# Editing a minibinder against a UPF0033 domain-containing protein

Target, a UPF0033 domain-containing protein: MSDFKVAPDGLEVAAVLDAKGLSCPMPLLRTKKEIGKLKSGEILQVDGTDPGSRNDIPGWCERAGHEYLGEKEESGYISFFIKKG

Starting minibinder, 93 residues: SFINVVMFRVKKISENEYHIYFYDKKGKFKAILRLKNGRFHVEVVPLKHHHDLKRYRRAMRRNFGKLTKEEIDELAEYMANSDEPLYLTYPVQ

Predicted starting complex, target first:
Amino acid sequence: MSDFKVAPDGLEVAAVLDAKGLSCPMPLLRTKKEIGKLKSGEILQVDGTDPGSRNDIPGWCERAGHEYLGEKEESGYISFFIKKG
Amino acid sequence: SFINVVMFRVKKISENEYHIYFYDKKGKFKAILRLKNGRFHVEVVPLKHHHDLKRYRRAMRRNFGKLTKEEIDELAEYMANSDEPLYLTYPVQ
């Protein structure tokens, strides 16, 4: 429950969404829009600063049928990795 | 403590007023956002019985009170063009 899934290194991403500085619910809205542009199996990287995204994004992936690959903590933000289902 | 998953939809009423409909495991409620003096003021409409209005008002202010008009217009436009609701989570005690 308290542990966040860590994404593997070396993922090949098809797109990067910059959601830094956005507050809930905007990171999720933008993530949904961007992943809609991808093909099944492609990976979206989402960069964000809203701590709520650490729960919102994995939860949405489960409901929407996407694979949540995990996150990586960066300097001042978190990258989230999602494989389109 | 648990993560509370809340489904929501946003409806634009006017240039200065938006209604947010929330659906969670405890039922349904509505928040009314009115833009006054560059800030959104939040009014929470009580559901069948009141139990944690203070926590909901705080969450609504934190999550929606910081949105710009441009951002909430983006949400409302998305909702007008999609039947799919959005979901958010927030900590519960």
């Amino acid at each position: 429950m308290s542990d966040f899934k860590v994404a593997p290194d070396g993922l090949e991403v098809a797109a990067v969404l910059d959601a830094k500085g956005l507050s809930c619910p905007m990171p999720l809205l933008r993530t949904k829009k961007e992943i809609g542009k991808l093909k099944s199996g492609e990976i979206l990287q989402v960069d964000g600063t809203d701590p709520g995204s650490r729960n919102d994004i994995p939860g949405w992936c489960e409901r929407a049928g996407h694979e949540y690959l995990g996150e990586k903590e960066e300097s001042g933000y978190i990258s989230f990795f999602i494989k389109k289902g | 403590s648990f993560i509370n998953v809340v489904m929501f939809r946003v409806k634009k009423i006017s240039e200065n007023e938006y209604h947010i409909y929330f659906y969670d495991k405890k039922g349904k409620f509505k928040a009314i956002l009115r833009l006054k003096n560059g800030r959104f003021h939040v009014e929470v409409v009580p559901l069948k019985h009141h139990h944690d209005l203070k926590r909901y008002r705080r969450a609504m202010r934190r999550n929606f009170g910081k949105l710009t008009k441009e951002e909430i217009d983006e949400l409302a436009e998305y909702m007008a063009n999609s039947d799919e609701p959005l979901y958010l989570t927030y900590p519960v005690q």

The site centred on a hydrophobic patch formed by target Cys24, Pro25, Met26 and Leu29. The target's basic Arg30, Lys32 and Lys33 faced binder helix 2 and a nearby loop, while its Asp56 and Arg63 met binder strand 5. All structures and outcomes here were computed predictions, with nothing measured experimentally. Each variant was made from the best design so far, the incumbent.

## Glu71Thr + Glu74Ala + Leu88Phe

Glu71Thr + Glu74Ala + Leu88Phe ranked lower than the starting design and could not be placed reliably on the target. Both glutamates had rested against target Met26, Glu74 had formed salt bridges with target Arg30 and Lys33, and Leu88 had touched target Cys24. Lost charge pairing or crowding by the phenyl ring could have been responsible.

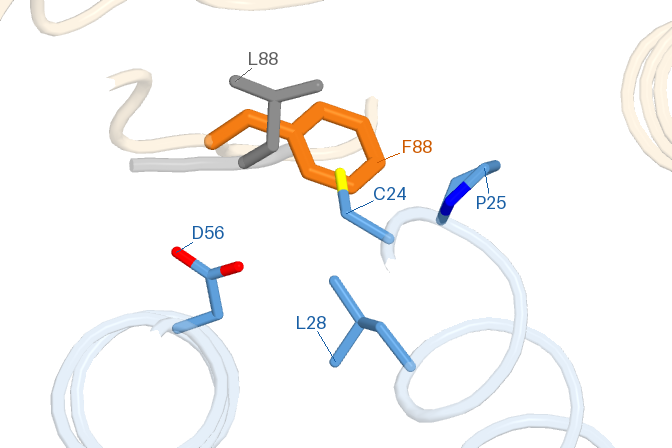
Leu88Phe, with the old side chain gray, the new one orange, and target Cys24, Pro25, Leu28 and Asp56 blue. Only one of the repeated predictions is pictured each time, with dashes for its possible hydrogen bonds; the text goes by what most predictions agree on, which may be fewer bonds.

## Glu71Gln

Glu71Gln ranked higher and became the incumbent. This helix 2 residue lost its charge but kept its size and its contact with target Met26. Elsewhere, binder Thr89 gained contact with target Asn55, and binder Leu75 drew away from Met26. These shifts did not clearly explain the gain.

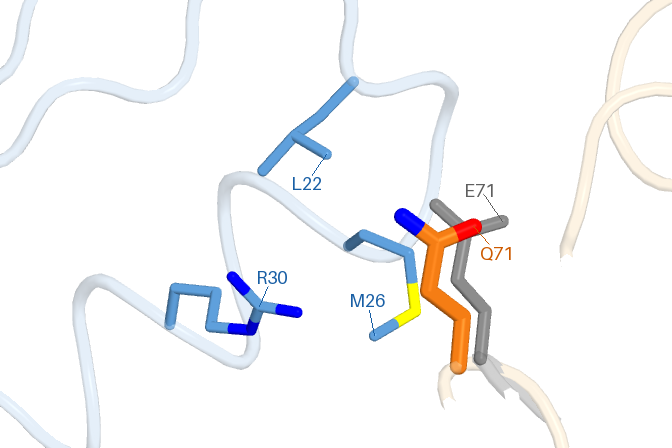
Glu71Gln beside target Leu22, Met26 and Arg30.

## Lys25Asp

Lys25Asp ranked far lower, with no dependable binding pose. This binder loop lysine had made no lasting contact with the target, so the interface offered no direct explanation. A short acid in place of a long base may have disturbed the binder's own fold.

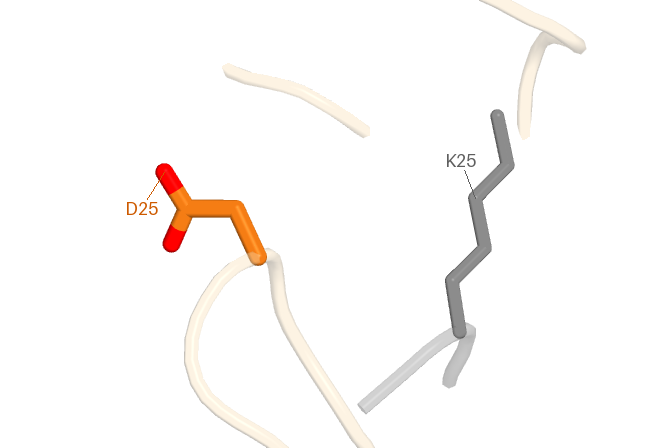
Lys25Asp overlaid on the earlier design's pose, with no target residue near enough to draw.

## Gln71Phe + Glu84Met + Leu88Ile

With Gln71Phe + Glu84Met + Leu88Ile, the design ranked far lower and its placement became uncertain. Gln71 had touched target Met26, loop residue Glu84 had paired with target Lys32, and Leu88 had covered target Cys24 and Pro25. Methionine cannot form a salt bridge, phenylalanine adds bulk and isoleucine branches nearer the backbone, so any of the edits might have hurt.

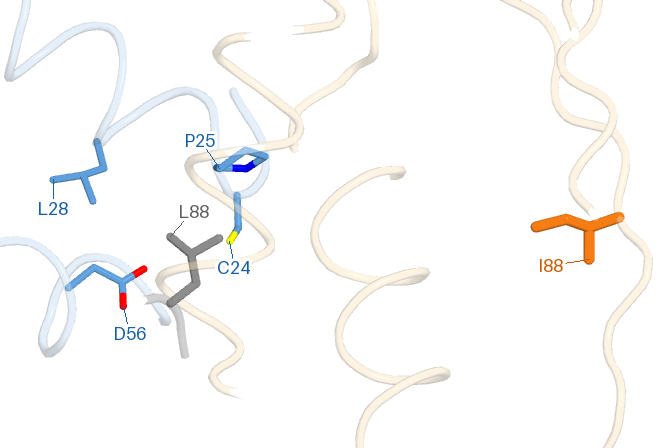
Leu88Ile overlaid on the earlier pose, with target Cys24, Pro25, Leu28 and Asp56.

## Gly65Ser + Gln71Glu + Tyr87Glu

Gly65Ser + Gln71Glu + Tyr87Glu ranked far higher and was carried forward as the incumbent. On strand 5, Tyr87 had leaned against target Arg63; glutamate kept that contact and added a salt bridge. Position 71 returned to its original glutamate, still against target Met26. Position 65 had no regular target contact before or after, though replacing a flexible glycine may have steadied helix 1.

Hydrogen bonds also appeared from binder Asn63 to the backbone of target Cys24 and from binder Thr89 to target Asn55. Binder Leu67 reached target Ser23, while binder Phe64 eased off target Pro25. No single edit could be given the credit.

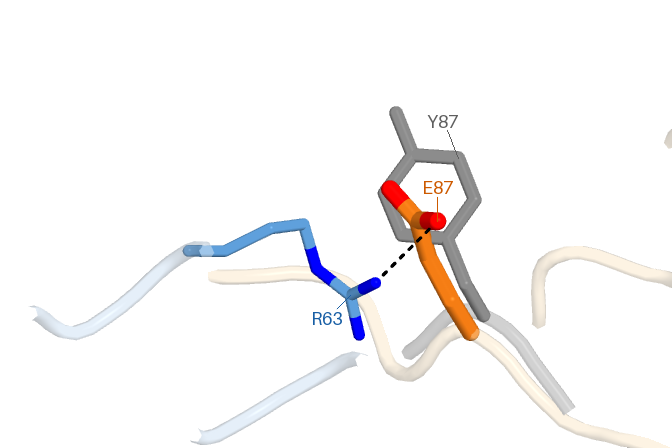
Tyr87Glu next to target Arg63.

## Asn4Met + Phe64Leu + Thr89Glu

Asn4Met + Phe64Leu + Thr89Glu ranked lower. On strand 5, Glu89 kept threonine's hydrogen bond to target Asn55 and the backbone bond to target Asp56, but lost the side-chain bond to Asp56 and the packing against target Gly52. A carboxylate cannot stand in for a hydroxyl as a donor, which plausibly mattered beside an aspartate. The other edits removed faint contacts with target Asn55 and Pro25, and binder Asn63 came away from target Cys24.

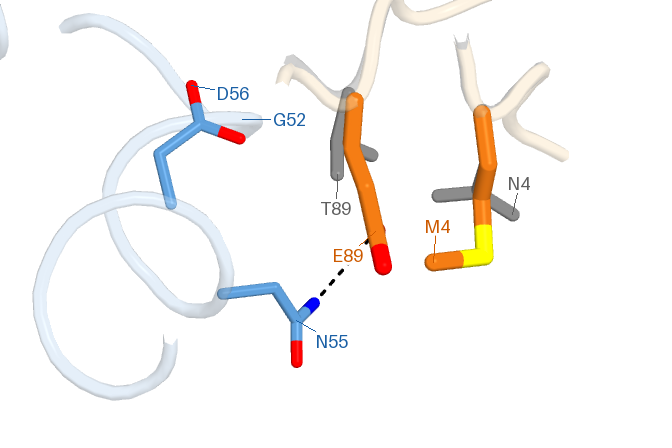
Thr89Glu and Asn4Met with target Gly52, Asn55 and Asp56.

## Phe8Pro + Arg58Lys + Met60Leu

Phe8Pro + Arg58Lys + Met60Leu ranked far lower and yielded no trustworthy complex. None of these residues had consistently touched the target in the incumbent. Proline lacks the backbone NH used in sheet pairing, so damage to strand 1 was a reasonable guess, although the milder helix 1 edits could not be excluded.

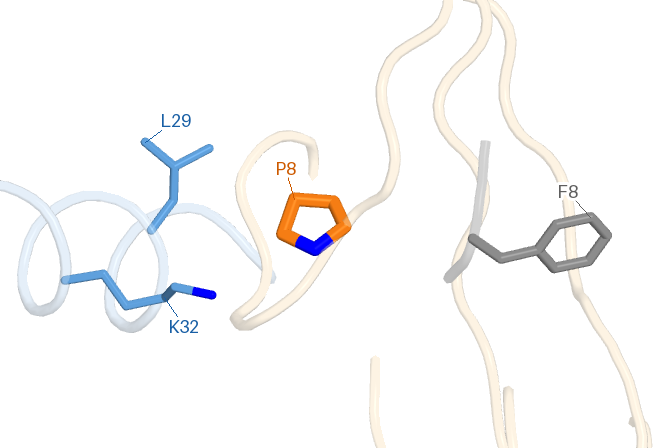
Phe8Pro overlaid on the earlier pose, with target Leu29 and Lys32.

## Asn4His + Leu88Asp + Tyr90His

The Asn4His + Leu88Asp + Tyr90His variant ranked far lower, and its position on the target was unresolved. Leu88 and Tyr90 had both rested on target Cys24, with Leu88 also covering target Pro25. Burying aspartate against such a nonpolar surface would mean stripping water from a charge, making it a likely contributor.

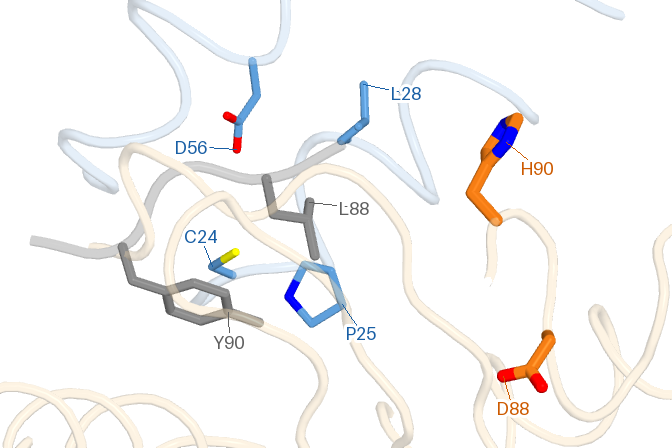
Leu88Asp and Tyr90His overlaid on the earlier pose, with target Cys24, Pro25, Leu28 and Asp56.

## Asn4His

Asn4His alone ranked about level with the incumbent and was not kept. Like asparagine, histidine at this strand 1 position only grazed target Asn55. That pointed to the strand 5 edits as the likelier source of the previous drop.

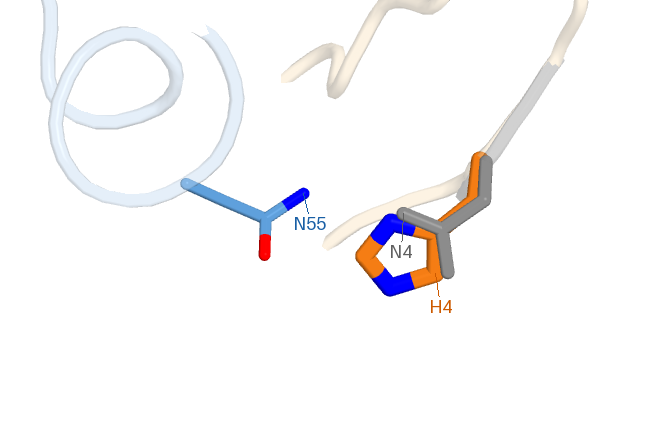
Asn4His near target Asn55.

## Leu67Thr + Leu75Trp + Tyr90Met

Leu67Thr + Leu75Trp + Tyr90Met ranked far lower. The contacts changed too little to explain it: loop residue 67 loosened from target Ser23, position 75 still met target Pro25 and Leu29, and position 90 still met target Cys24. Tryptophan may have been too bulky to fit comfortably between helix 2 and the target.

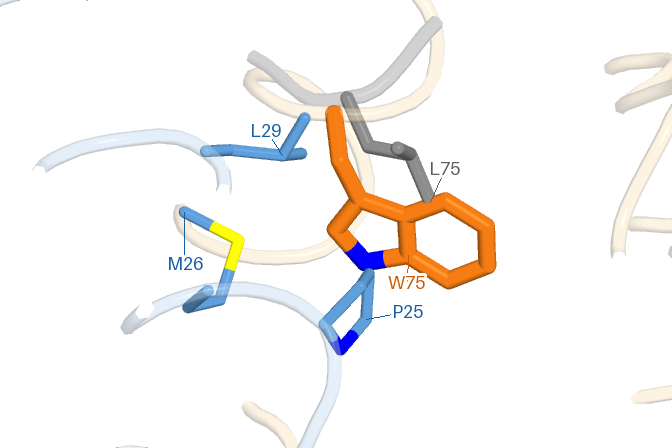
Leu75Trp with target Pro25, Met26 and Leu29.

## Glu87Arg

Glu87Arg left the ranking essentially unchanged, and the incumbent stayed. Arginine still lay against target Arg63, but the salt bridge gave way to neighbouring positive charges. Tolerance of this reversal suggested that the bridge contributed little to predicted binding and probably did not account for the earlier jump.

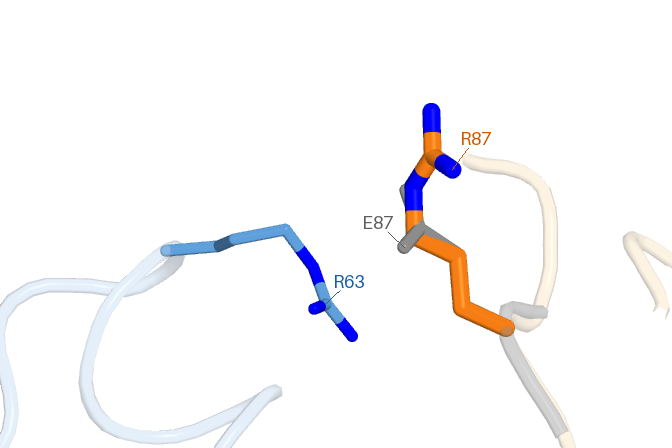
Glu87Arg beside target Arg63.

## Phe64Tyr + Glu74Asn + Tyr90Ile

Together, Phe64Tyr + Glu74Asn + Tyr90Ile ranked far lower. Glu74 had lain across target Met26 and Leu29 while pairing with target Arg30 and Lys33; the shorter, neutral asparagine held none of these contacts. Tyr64 only brushed the target and Ile90 stayed on target Cys24, leaving position 74 as the main suspect. Binder Leu67 and Leu86 also slipped off target Ser23 and Lys32, respectively.

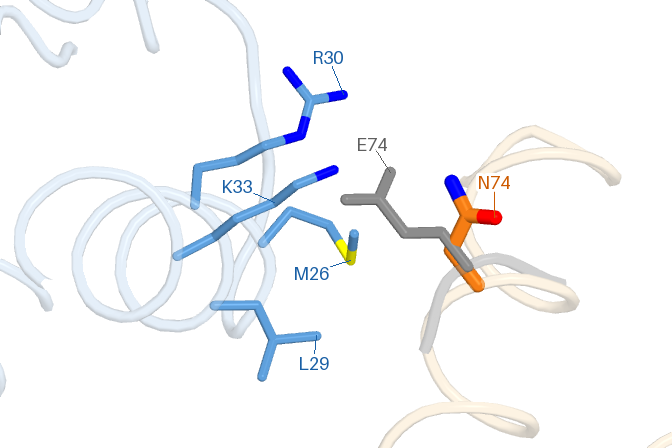
Glu74Asn with target Met26, Leu29, Arg30 and Lys33.

## Phe2Pro

Phe2Pro ranked far lower. A marginal contact with target Pro51 disappeared, and binder Leu67 left target Ser23. These losses seemed small for such a drop, so proline may have altered the backbone or internal packing near the binder's N-terminus.

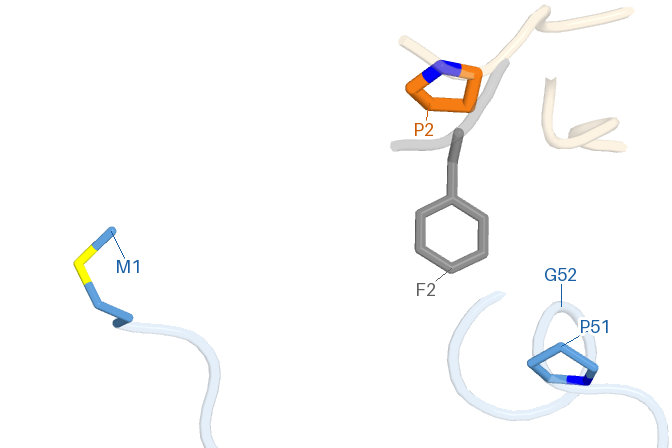
Phe2Pro with target Met1, Pro51 and Gly52.

## Leu67Met

Leu67Met ranked roughly even with the incumbent and was not adopted. The longer side chain kept the loop's contact with target Ser23 and also reached target Met26, but the extra packing brought no evident predicted benefit.

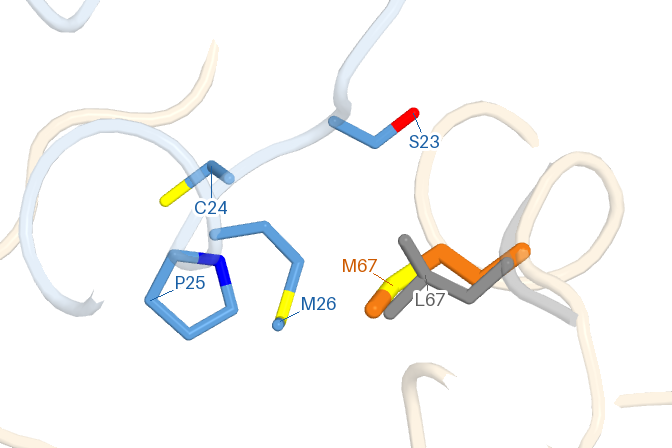
Leu67Met with target Ser23, Cys24, Pro25 and Met26.

## Asn63Thr + Phe64Trp + Leu75Ile

Asn63Thr + Phe64Trp + Leu75Ile ranked lower. Trp64 settled onto target Pro25 and Ile75 added target Met26, while Thr63 touched target Cys24 without asparagine's hydrogen bond and binder Leu67 lost target Ser23. Threonine and isoleucine are beta-branched and often less comfortable in helices, which may have offset the added packing.

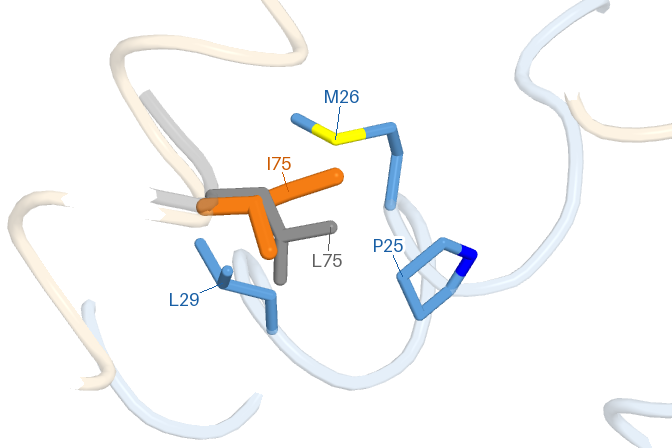
Leu75Ile with target Pro25, Met26 and Leu29.

## Tyr90Met

Tyr90Met ranked about the same, so the incumbent remained. Methionine took over tyrosine's contact with target Cys24, and binder Phe64 closed onto target Pro25. Binder Asn63 and Leu67 lost their respective hydrogen bond to Cys24 and contact with target Ser23, suggesting that neither was essential. The result also shifted suspicion in the earlier Tyr90Met combination toward Leu67Thr and Leu75Trp.

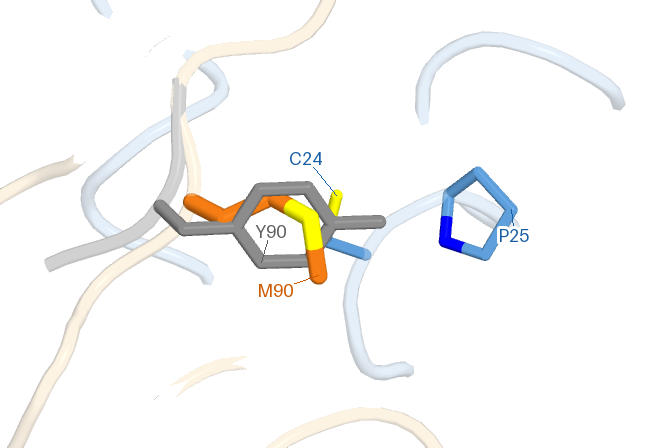
Tyr90Met beside target Cys24 and Pro25.

## The resulting design and the target's preferences

The best design came from Gly65Ser + Gln71Glu + Tyr87Glu. Because position 71 had reverted, it differed from the start only by Gly65Ser + Tyr87Glu. It ranked far higher than the start and had a confidently predicted interface.

Final sequence: SFINVVMFRVKKISENEYHIYFYDKKGKFKAILRLKNGRFHVEVVPLKHHHDLKRYRRAMRRNFSKLTKEEIDELAEYMANSDEPLELTYPVQ

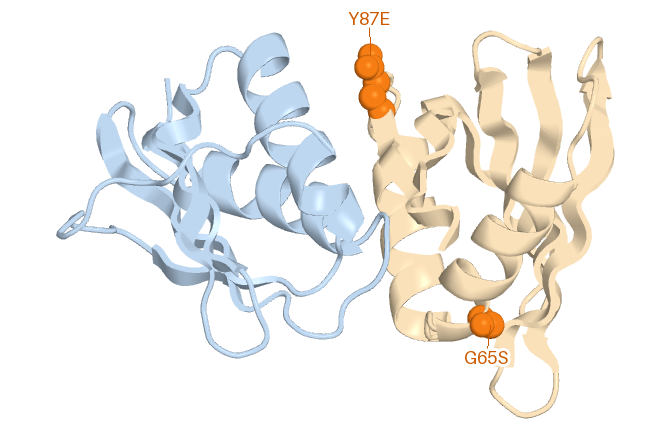
The whole final complex, with the target pale blue, the binder pale orange and the side chains changed by Gly65Ser + Tyr87Glu as orange spheres.

The predictions favored leucines at binder positions 75, 86 and 88 over the hydrophobic patch around target Pro25. Beside it, they favored acids facing the target's basic helix: Glu74 reaching Arg30 and Lys33, and Glu84 reaching Lys32, to which binder Tyr78 also hydrogen-bonded. A small hydroxyl side chain, Thr89, suited target Asn55 and Asp56. These preferences were inferred from contacts and combined edits.

Ser65 and Glu87 were favored together, although position 87 also accepted arginine. Positions 67 and 90 accepted methionine, and position 4 histidine. The predictions disfavored combinations that removed the acid at 74 or 84, replaced Leu75 or Leu88, or put an acid at 89. They also disfavored Lys25Asp and variants with proline at 2 or 8, even though those positions made little or no contact with the target.